Nanobody design against a DUF2249 protein

The target is a DUF2249 domain-containing protein from Halobacteria.

Target sequence: MHTRLATRQTSMYSIEGVFDRTDAPADRPRDHLDVRSMGPPNPLAKTLERLPELDDDVVLVQRNDRVPQFLLPKLDERGYAYESVEREDDVVTLIWRDA

Starting nanobody: EVQLVESGGGLVQPGGSLRLSCAASGRTLGLAPMAWYRQAPGKGRELVAGIASTGDTDYADSVKGRFTISRDNAKNTLYLQMNSLRPEDTAVYYCAAIQLRYRDGRPIISNGNKYWGQGTLVTVSS

Backbone model:
Amino acid sequence: MHTRLATRQTSMYSIEGVFDRTDAPADRPRDHLDVRSMGPPNPLAKTLERLPELDDDVVLVQRNDRVPQFLLPKLDERGYAYESVEREDDVVTLIWRDA
Amino acid sequence: EVQLVESGGGLVQPGGSLRLSCAASGRTLGLAPMAWYRQAPGKGRELVAGIASTGDTDYADSVKGRFTISRDNAKNTLYLQMNSLRPEDTAVYYCAAIQLRYRDGRPIISNGNKYWGQGTLVTVSS
């Protein structure tokens, strides 16, 4: 397998490519939540409902059609780390607890 | 590094108006997400209004229809227009911004890049 093929897969905005561009822990289990078809306030509410259900070592991978600006302060209040990365057709926000 | 300096606070009667300003210096914030928070005595800090990198705005329910967030990117300044002020709006108001980090030409928003101002006091009292 050529290194070029692995680079192309990463550059196609894969979830692995998102982790590579962030400080999120890539070696932890992941949970996925897609909120792109939800109207306000459901993306915020669903994300905040999901997070306490996860084990502390799980990274939540949220997909949204925009930066979830109004979620971020709530994550700060609750002690979560996060990074959001814009892709061509969505925004991925990685949410986790620091060890 | 980014410094945020709030101004425009003061004493105002109920029903009055104030306009808060937050001047950013150091680095250009560009389209960084920015927000106003407030903290009343003995209470936690709460989000009042935010403006996303896209320009989309949102507000706490308690201020919708009365407060307007805006920014002037040429002046690197965030504003909060506060109308129909009530005694419960009394608080120290803080400006916050997330400076964007770029990797591979893409902006990344993280809580490690968040900056706070020192606050400006708003008192609404007869």

Every structure and binding outcome here comes from computation, not experiment.

1. Each trial is compared with the reference, the best design so far, which begins as the starting nanobody. Its Asp104 (numbered sequentially along the chain), in the CDR3 loop, forms a salt bridge with target Arg21. What's the verdict on D104N? Result: unfavourable, with far weaker predicted binding. The variant cannot be placed reliably on the target. Asparagine is similar in size but neutral, so the charge probably matters.

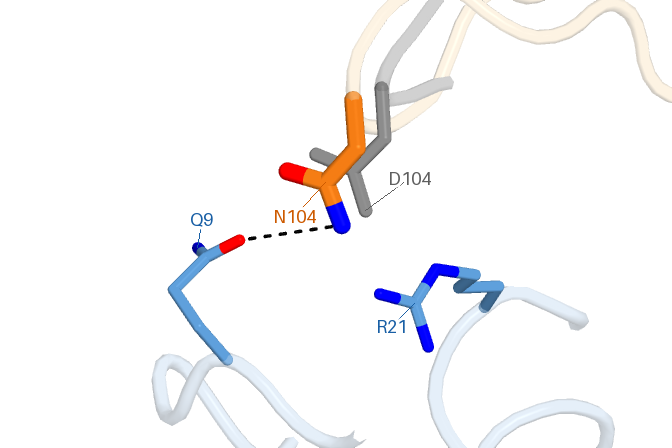
D104N beside target Gln9 and Arg21, with the old side chain gray, the new one orange and target residues blue. Only one of the repeated predictions is pictured each time, with dashes for its possible hydrogen bonds; only those that persist from model to model count as bonds in the text.

2. Binder Asp58, in CDR2, rests against target Phe70. Would the D58W variant bind less well than the reference? Result: yes, it is predicted to bind far less well. No dependable binding arrangement emerges. Although aromatic rings often pair well, there may be no room for tryptophan here.

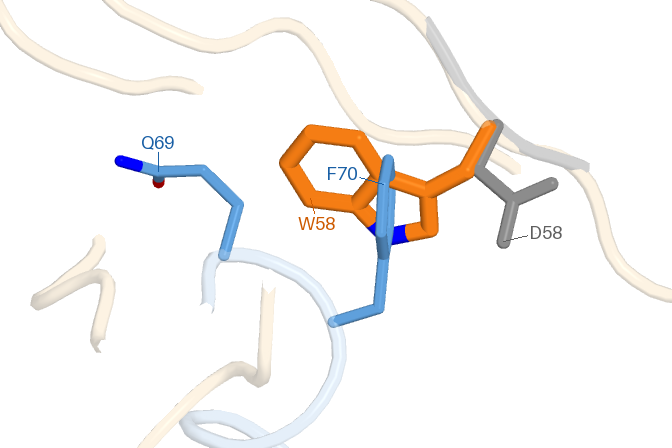
D58W laid onto the reference pose, near target Gln69 and Phe70.

3. Binder Ile108, in CDR3, lies against target Arg21 and Glu83. Should I108Y go into affinity maturation? Result: no, it seems to undermine predicted binding severely. The nanobody's position becomes uncertain, perhaps because the longer, rigid tyrosine cannot fit where isoleucine does.

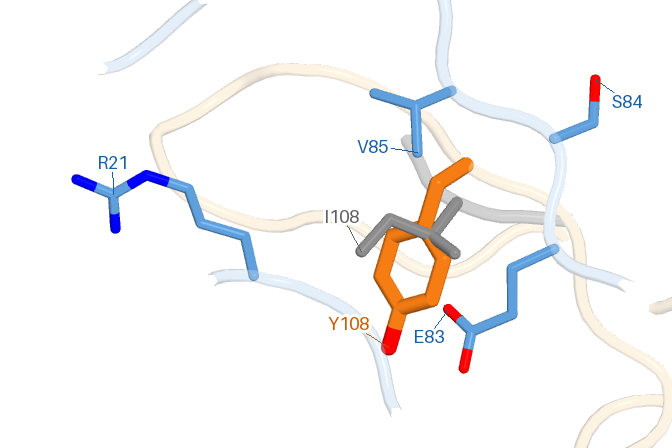
I108Y with target Arg21, Glu83, Ser84 and Val85.

4. Binder Ile109, in CDR3, touches target Val67 and shares a backbone hydrogen bond with target Ser84. Does I109W tighten or loosen the modelled complex? Result: it loosens it greatly, leaving no trustworthy contacts to inspect. The bulky ring may push the two backbones apart.

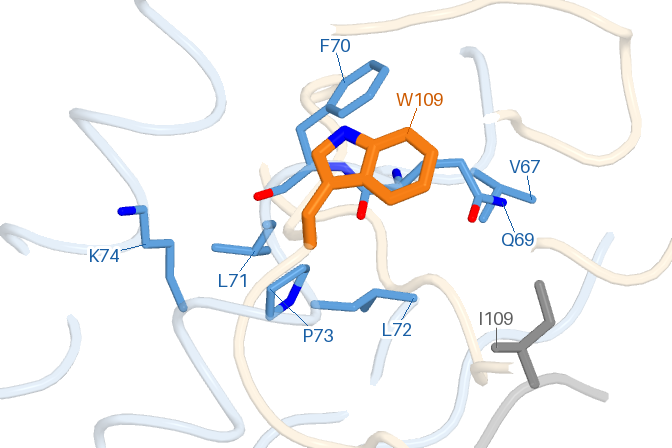
I109W laid onto the reference pose, near target Val67 and Gln69 through Lys74.

5. Binder Thr57, in CDR2, only grazes target Phe70. What's the verdict on T57Y? Result: neutral, with predicted binding about unchanged, so the reference stands. Tyrosine makes no lasting target contact, which probably explains the indifference. Elsewhere, binder Arg106 gains contact with target Met12.

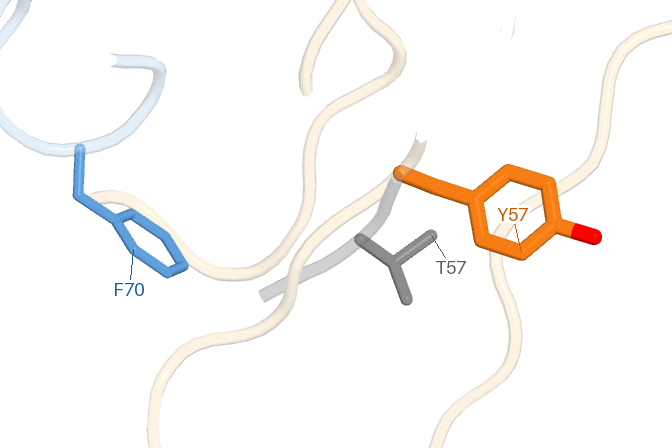
T57Y with target Phe70.

6. Binder Asp104 still pairs with target Arg21 in the reference. Would the D104P variant bind less well? Result: yes, far less well by prediction, and no convincing complex forms. Proline may distort the loop, but it shares with asparagine a simpler likely fault, the missing negative charge.

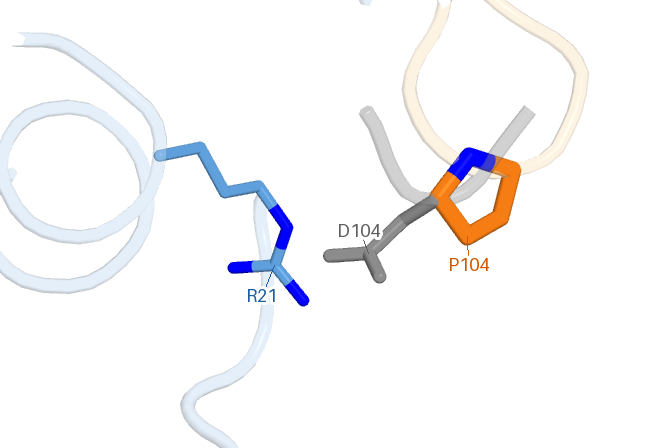
D104P with target Arg21.

7. Binder Pro107, in CDR3, brushes the target strand at Ser84, Val85 and Glu86. Should P107A go forward? Result: optional, as predicted binding seems unaffected, and it is left out. Alanine brushes the same residues, apparently too small to add much. Binder Arg106 again picks up target Met12.

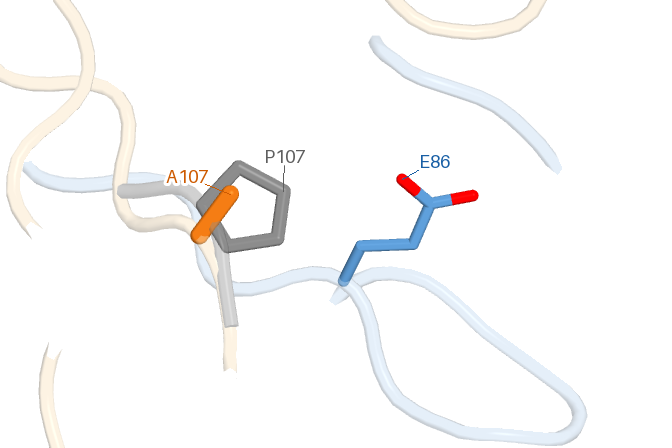
P107A with target Glu86.

8. Binder Pro107 thus keeps its light contact with that strand. In the model, does P107L tighten or loosen the complex? Result: it tightens it, and the variant becomes the reference. Leu107 lies against target Glu86 and hydrogen-bonds to it, backbone to backbone. Binder Arg106 gains target Met12 and Glu88, while binder Tyr37 and Ile108 lose target Pro73 and Glu83, respectively. Removing proline frees a backbone NH, but alanine does that too, so leucine's larger side chain probably helps seat the loop.

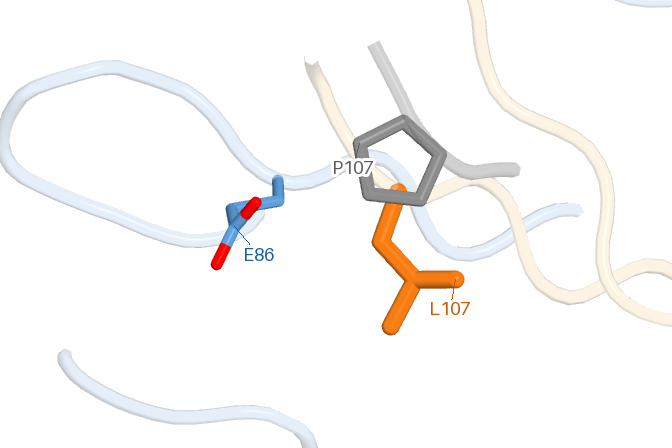
P107L with target Glu86.

9. Binder Gly112, in CDR3, has no consistent contact with the target. What's the verdict on G112R? Result: favourable; predicted binding improves, and the reference is now P107L+G112R. Arg112 leans on target Trp96 and forms a salt bridge with target Asp98, although binder Ser110 loses a hydrogen bond to target Glu83. A long, positive side chain seems well suited to this aromatic and acidic patch.

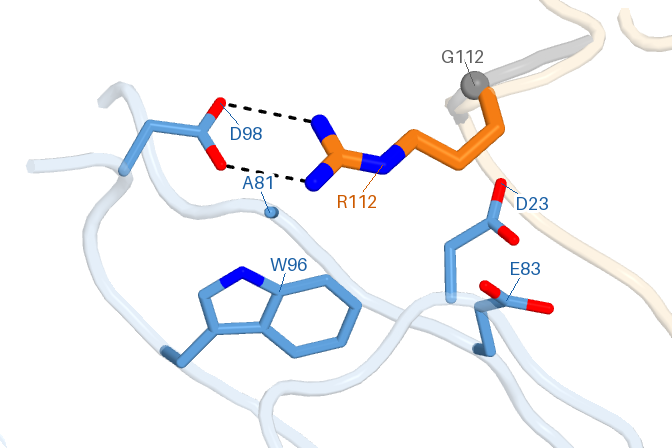
G112R with target Asp23, Glu83, Trp96 and Asp98.

10. Binder Arg106, in CDR3, touches target Met12, Glu86 and Glu88. Would the R106L variant bind less well than the reference? Result: no, it is predicted to bind about as well, and arginine stays. Leucine contacts target Met12 and Val85, while binder Ile109 gains contact with target Val67. One set of contacts appears to substitute for another.

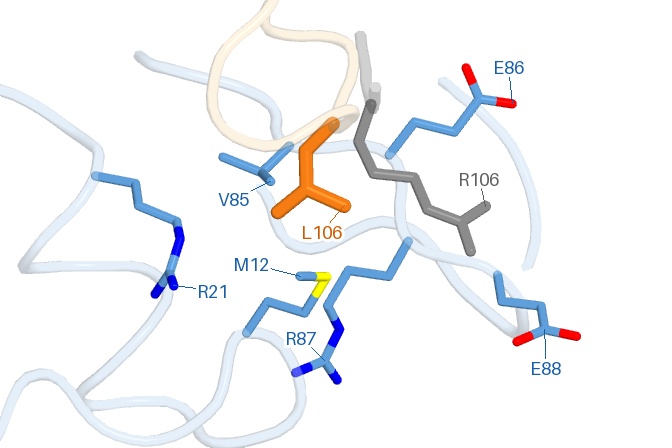
R106L with target Met12, Val85, Glu86 and Glu88.

11. Binder Asn111, in CDR3, hydrogen-bonds to target Asp76 and the backbone of target Tyr80 and Tyr82, and nestles against target Ala81 and Tyr82. Should N111R go into affinity maturation? Result: no, it seems to undermine predicted binding. Arginine keeps much of this network and forms a salt bridge with Asp76, but drops a hydrogen bond to Tyr82. Binder Arg112 also loses its bridge to target Asp98. These losses may outweigh gains elsewhere, such as binder Ser110's restored hydrogen bond to target Glu83.

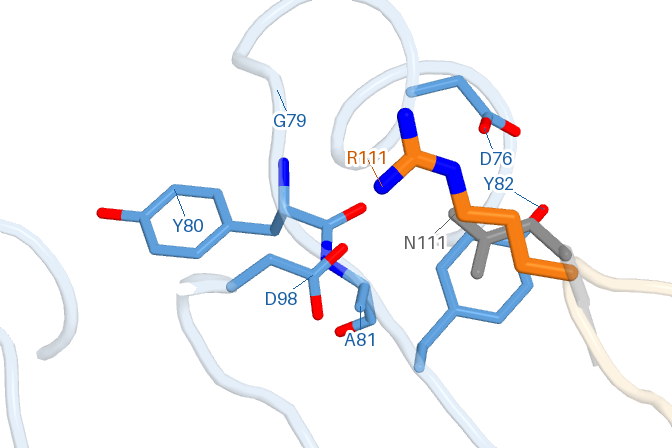
N111R with target Asp76, Tyr80, Ala81, Tyr82 and Asp98.

12. Binder Ser110, in CDR3, sits against target Glu83. Does S110V tighten or loosen the computed complex? Result: it loosens it sharply, and the binding geometry is left unresolved. A branched, nonpolar side chain may crowd this spot beside a charged residue.

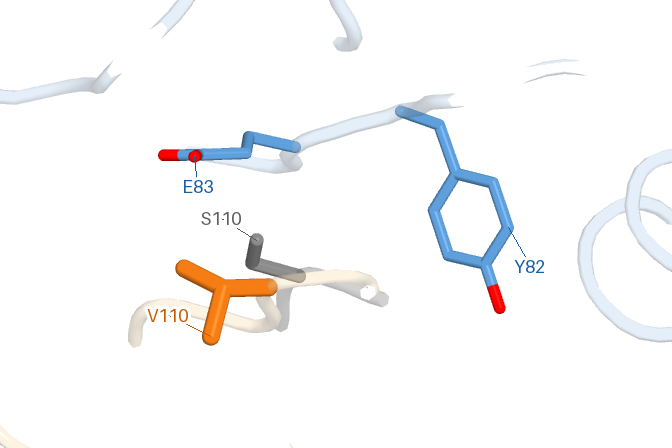
S110V with target Tyr82 and Glu83.

13. Binder Arg106 still contacts target Met12, Glu86 and Glu88. What's the verdict on R106Y? Result: neutral; predicted binding hardly moves, and the reference is retained. Tyrosine touches target Met12 and Arg87, while binder Asp104 and Ile109 gain packing with target Arg21 and Val67, respectively. As with leucine, positive charge seems dispensable here.

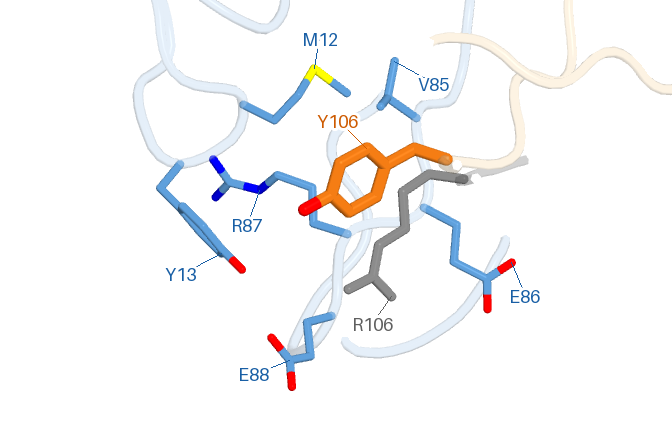
R106Y with target Met12, Tyr13 and Val85 through Glu88.

14. Binder Arg112 rests on target Trp96 and pairs with target Asp98. Would the R112D variant bind less well than the reference? Result: yes, far less well in the model. Aspartate sits near target Asp23 and Glu83, and binder Arg106 loses contact with target Glu86. Attraction has probably given way to repulsion between like charges.

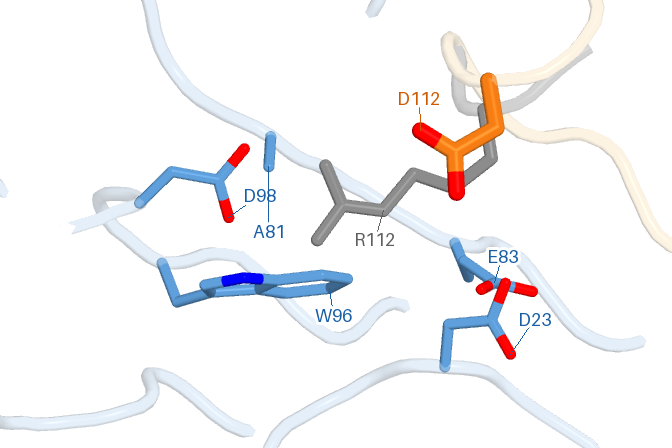
R112D with target Asp23, Glu83, Trp96 and Asp98.

15. Binder Lys114, in CDR3, lies against target Asp76 in a salt bridge. Should K114R go forward? Result: optional; computed binding seems unaffected, so lysine stays. Arginine makes the same contacts, suggesting that either positive residue serves. A hydrogen bond to target Gln69 shifts from binder Ser53 to binder Thr54.

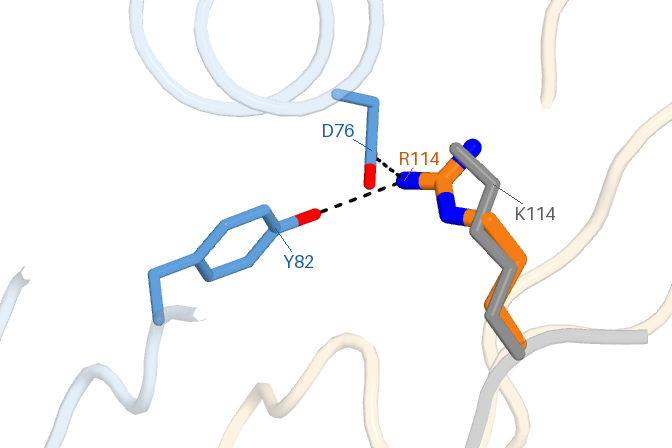
K114R with target Asp76 and Tyr82.

16. Binder Ile98, in CDR3, presses against target Tyr82. Does I98R tighten or loosen the modelled complex? Result: it loosens it greatly, with no reliable placement of the nanobody. The replacement may force a long, charged group into a space suited to a compact, nonpolar one.

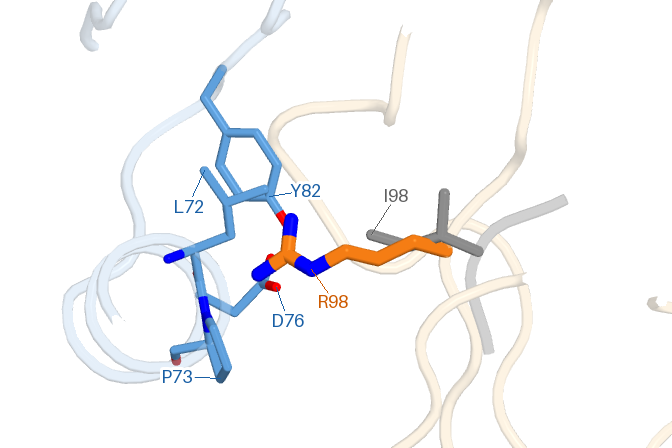
I98R laid onto the reference pose, near target Leu72, Pro73, Asp76 and Tyr82.

17. Binder Pro33, in CDR1, touches target Gln69 in the starting design but has no stable contact in the reference. What's the verdict on P33L? Result: favourable, with a large gain in predicted binding, and the replacement is kept. Leu33 reaches target Gln69, while binder Tyr37 and Ile109 gain contact with target Glu77 and Val67, respectively. Leucine may fill a gap and help the wider interface settle.

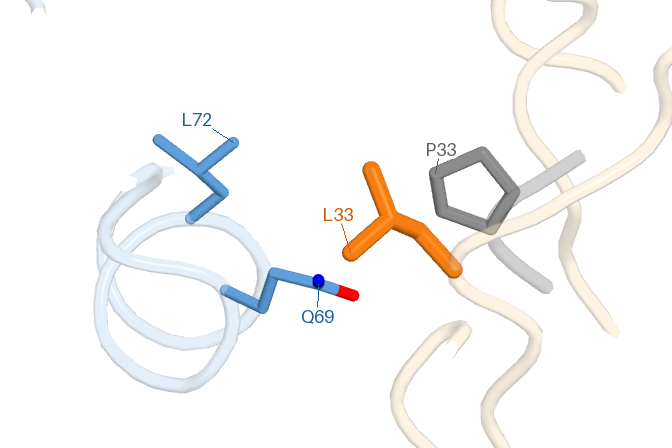
P33L with target Gln69 and Leu72.

The best design overall is P33L+P107L+G112R, predicted to bind far better than the start, with a confidently modelled interface.

Final nanobody: EVQLVESGGGLVQPGGSLRLSCAASGRTLGLALMAWYRQAPGKGRELVAGIASTGDTDYADSVKGRFTISRDNAKNTLYLQMNSLRPEDTAVYYCAAIQLRYRDGRLIISNRNKYWGQGTLVTVSS

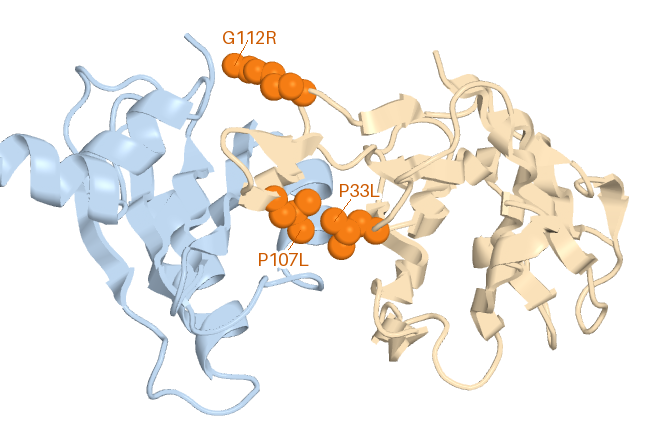
The final complex, with the target pale blue, the binder pale orange and the side chains of P33L+P107L+G112R as orange spheres.

The predictions favour a binder whose CDR3 runs along the target strand, with binder positions 107, 109 and 111 making backbone hydrogen bonds to target Glu86, Ser84 and Tyr82. They favour leucine at binder positions 33 and 107, and keeping isoleucine at 98, 108 and 109, small polar serine at 110 and hydrogen-bonding asparagine at 111. Complementary charges surround this core: binder Asp104 meets target Arg21, binder Arg112 meets target Asp23 and Asp98 in the final model, and lysine or arginine at binder position 114 meets target Asp76.

Binder positions 57 and 106 tolerate the replacements tried. The predictions argue against removing the negative charge at 104, introducing one at 112, or placing large aromatics at 58, 108 or 109, arginine at 98 or 111, or valine at 110.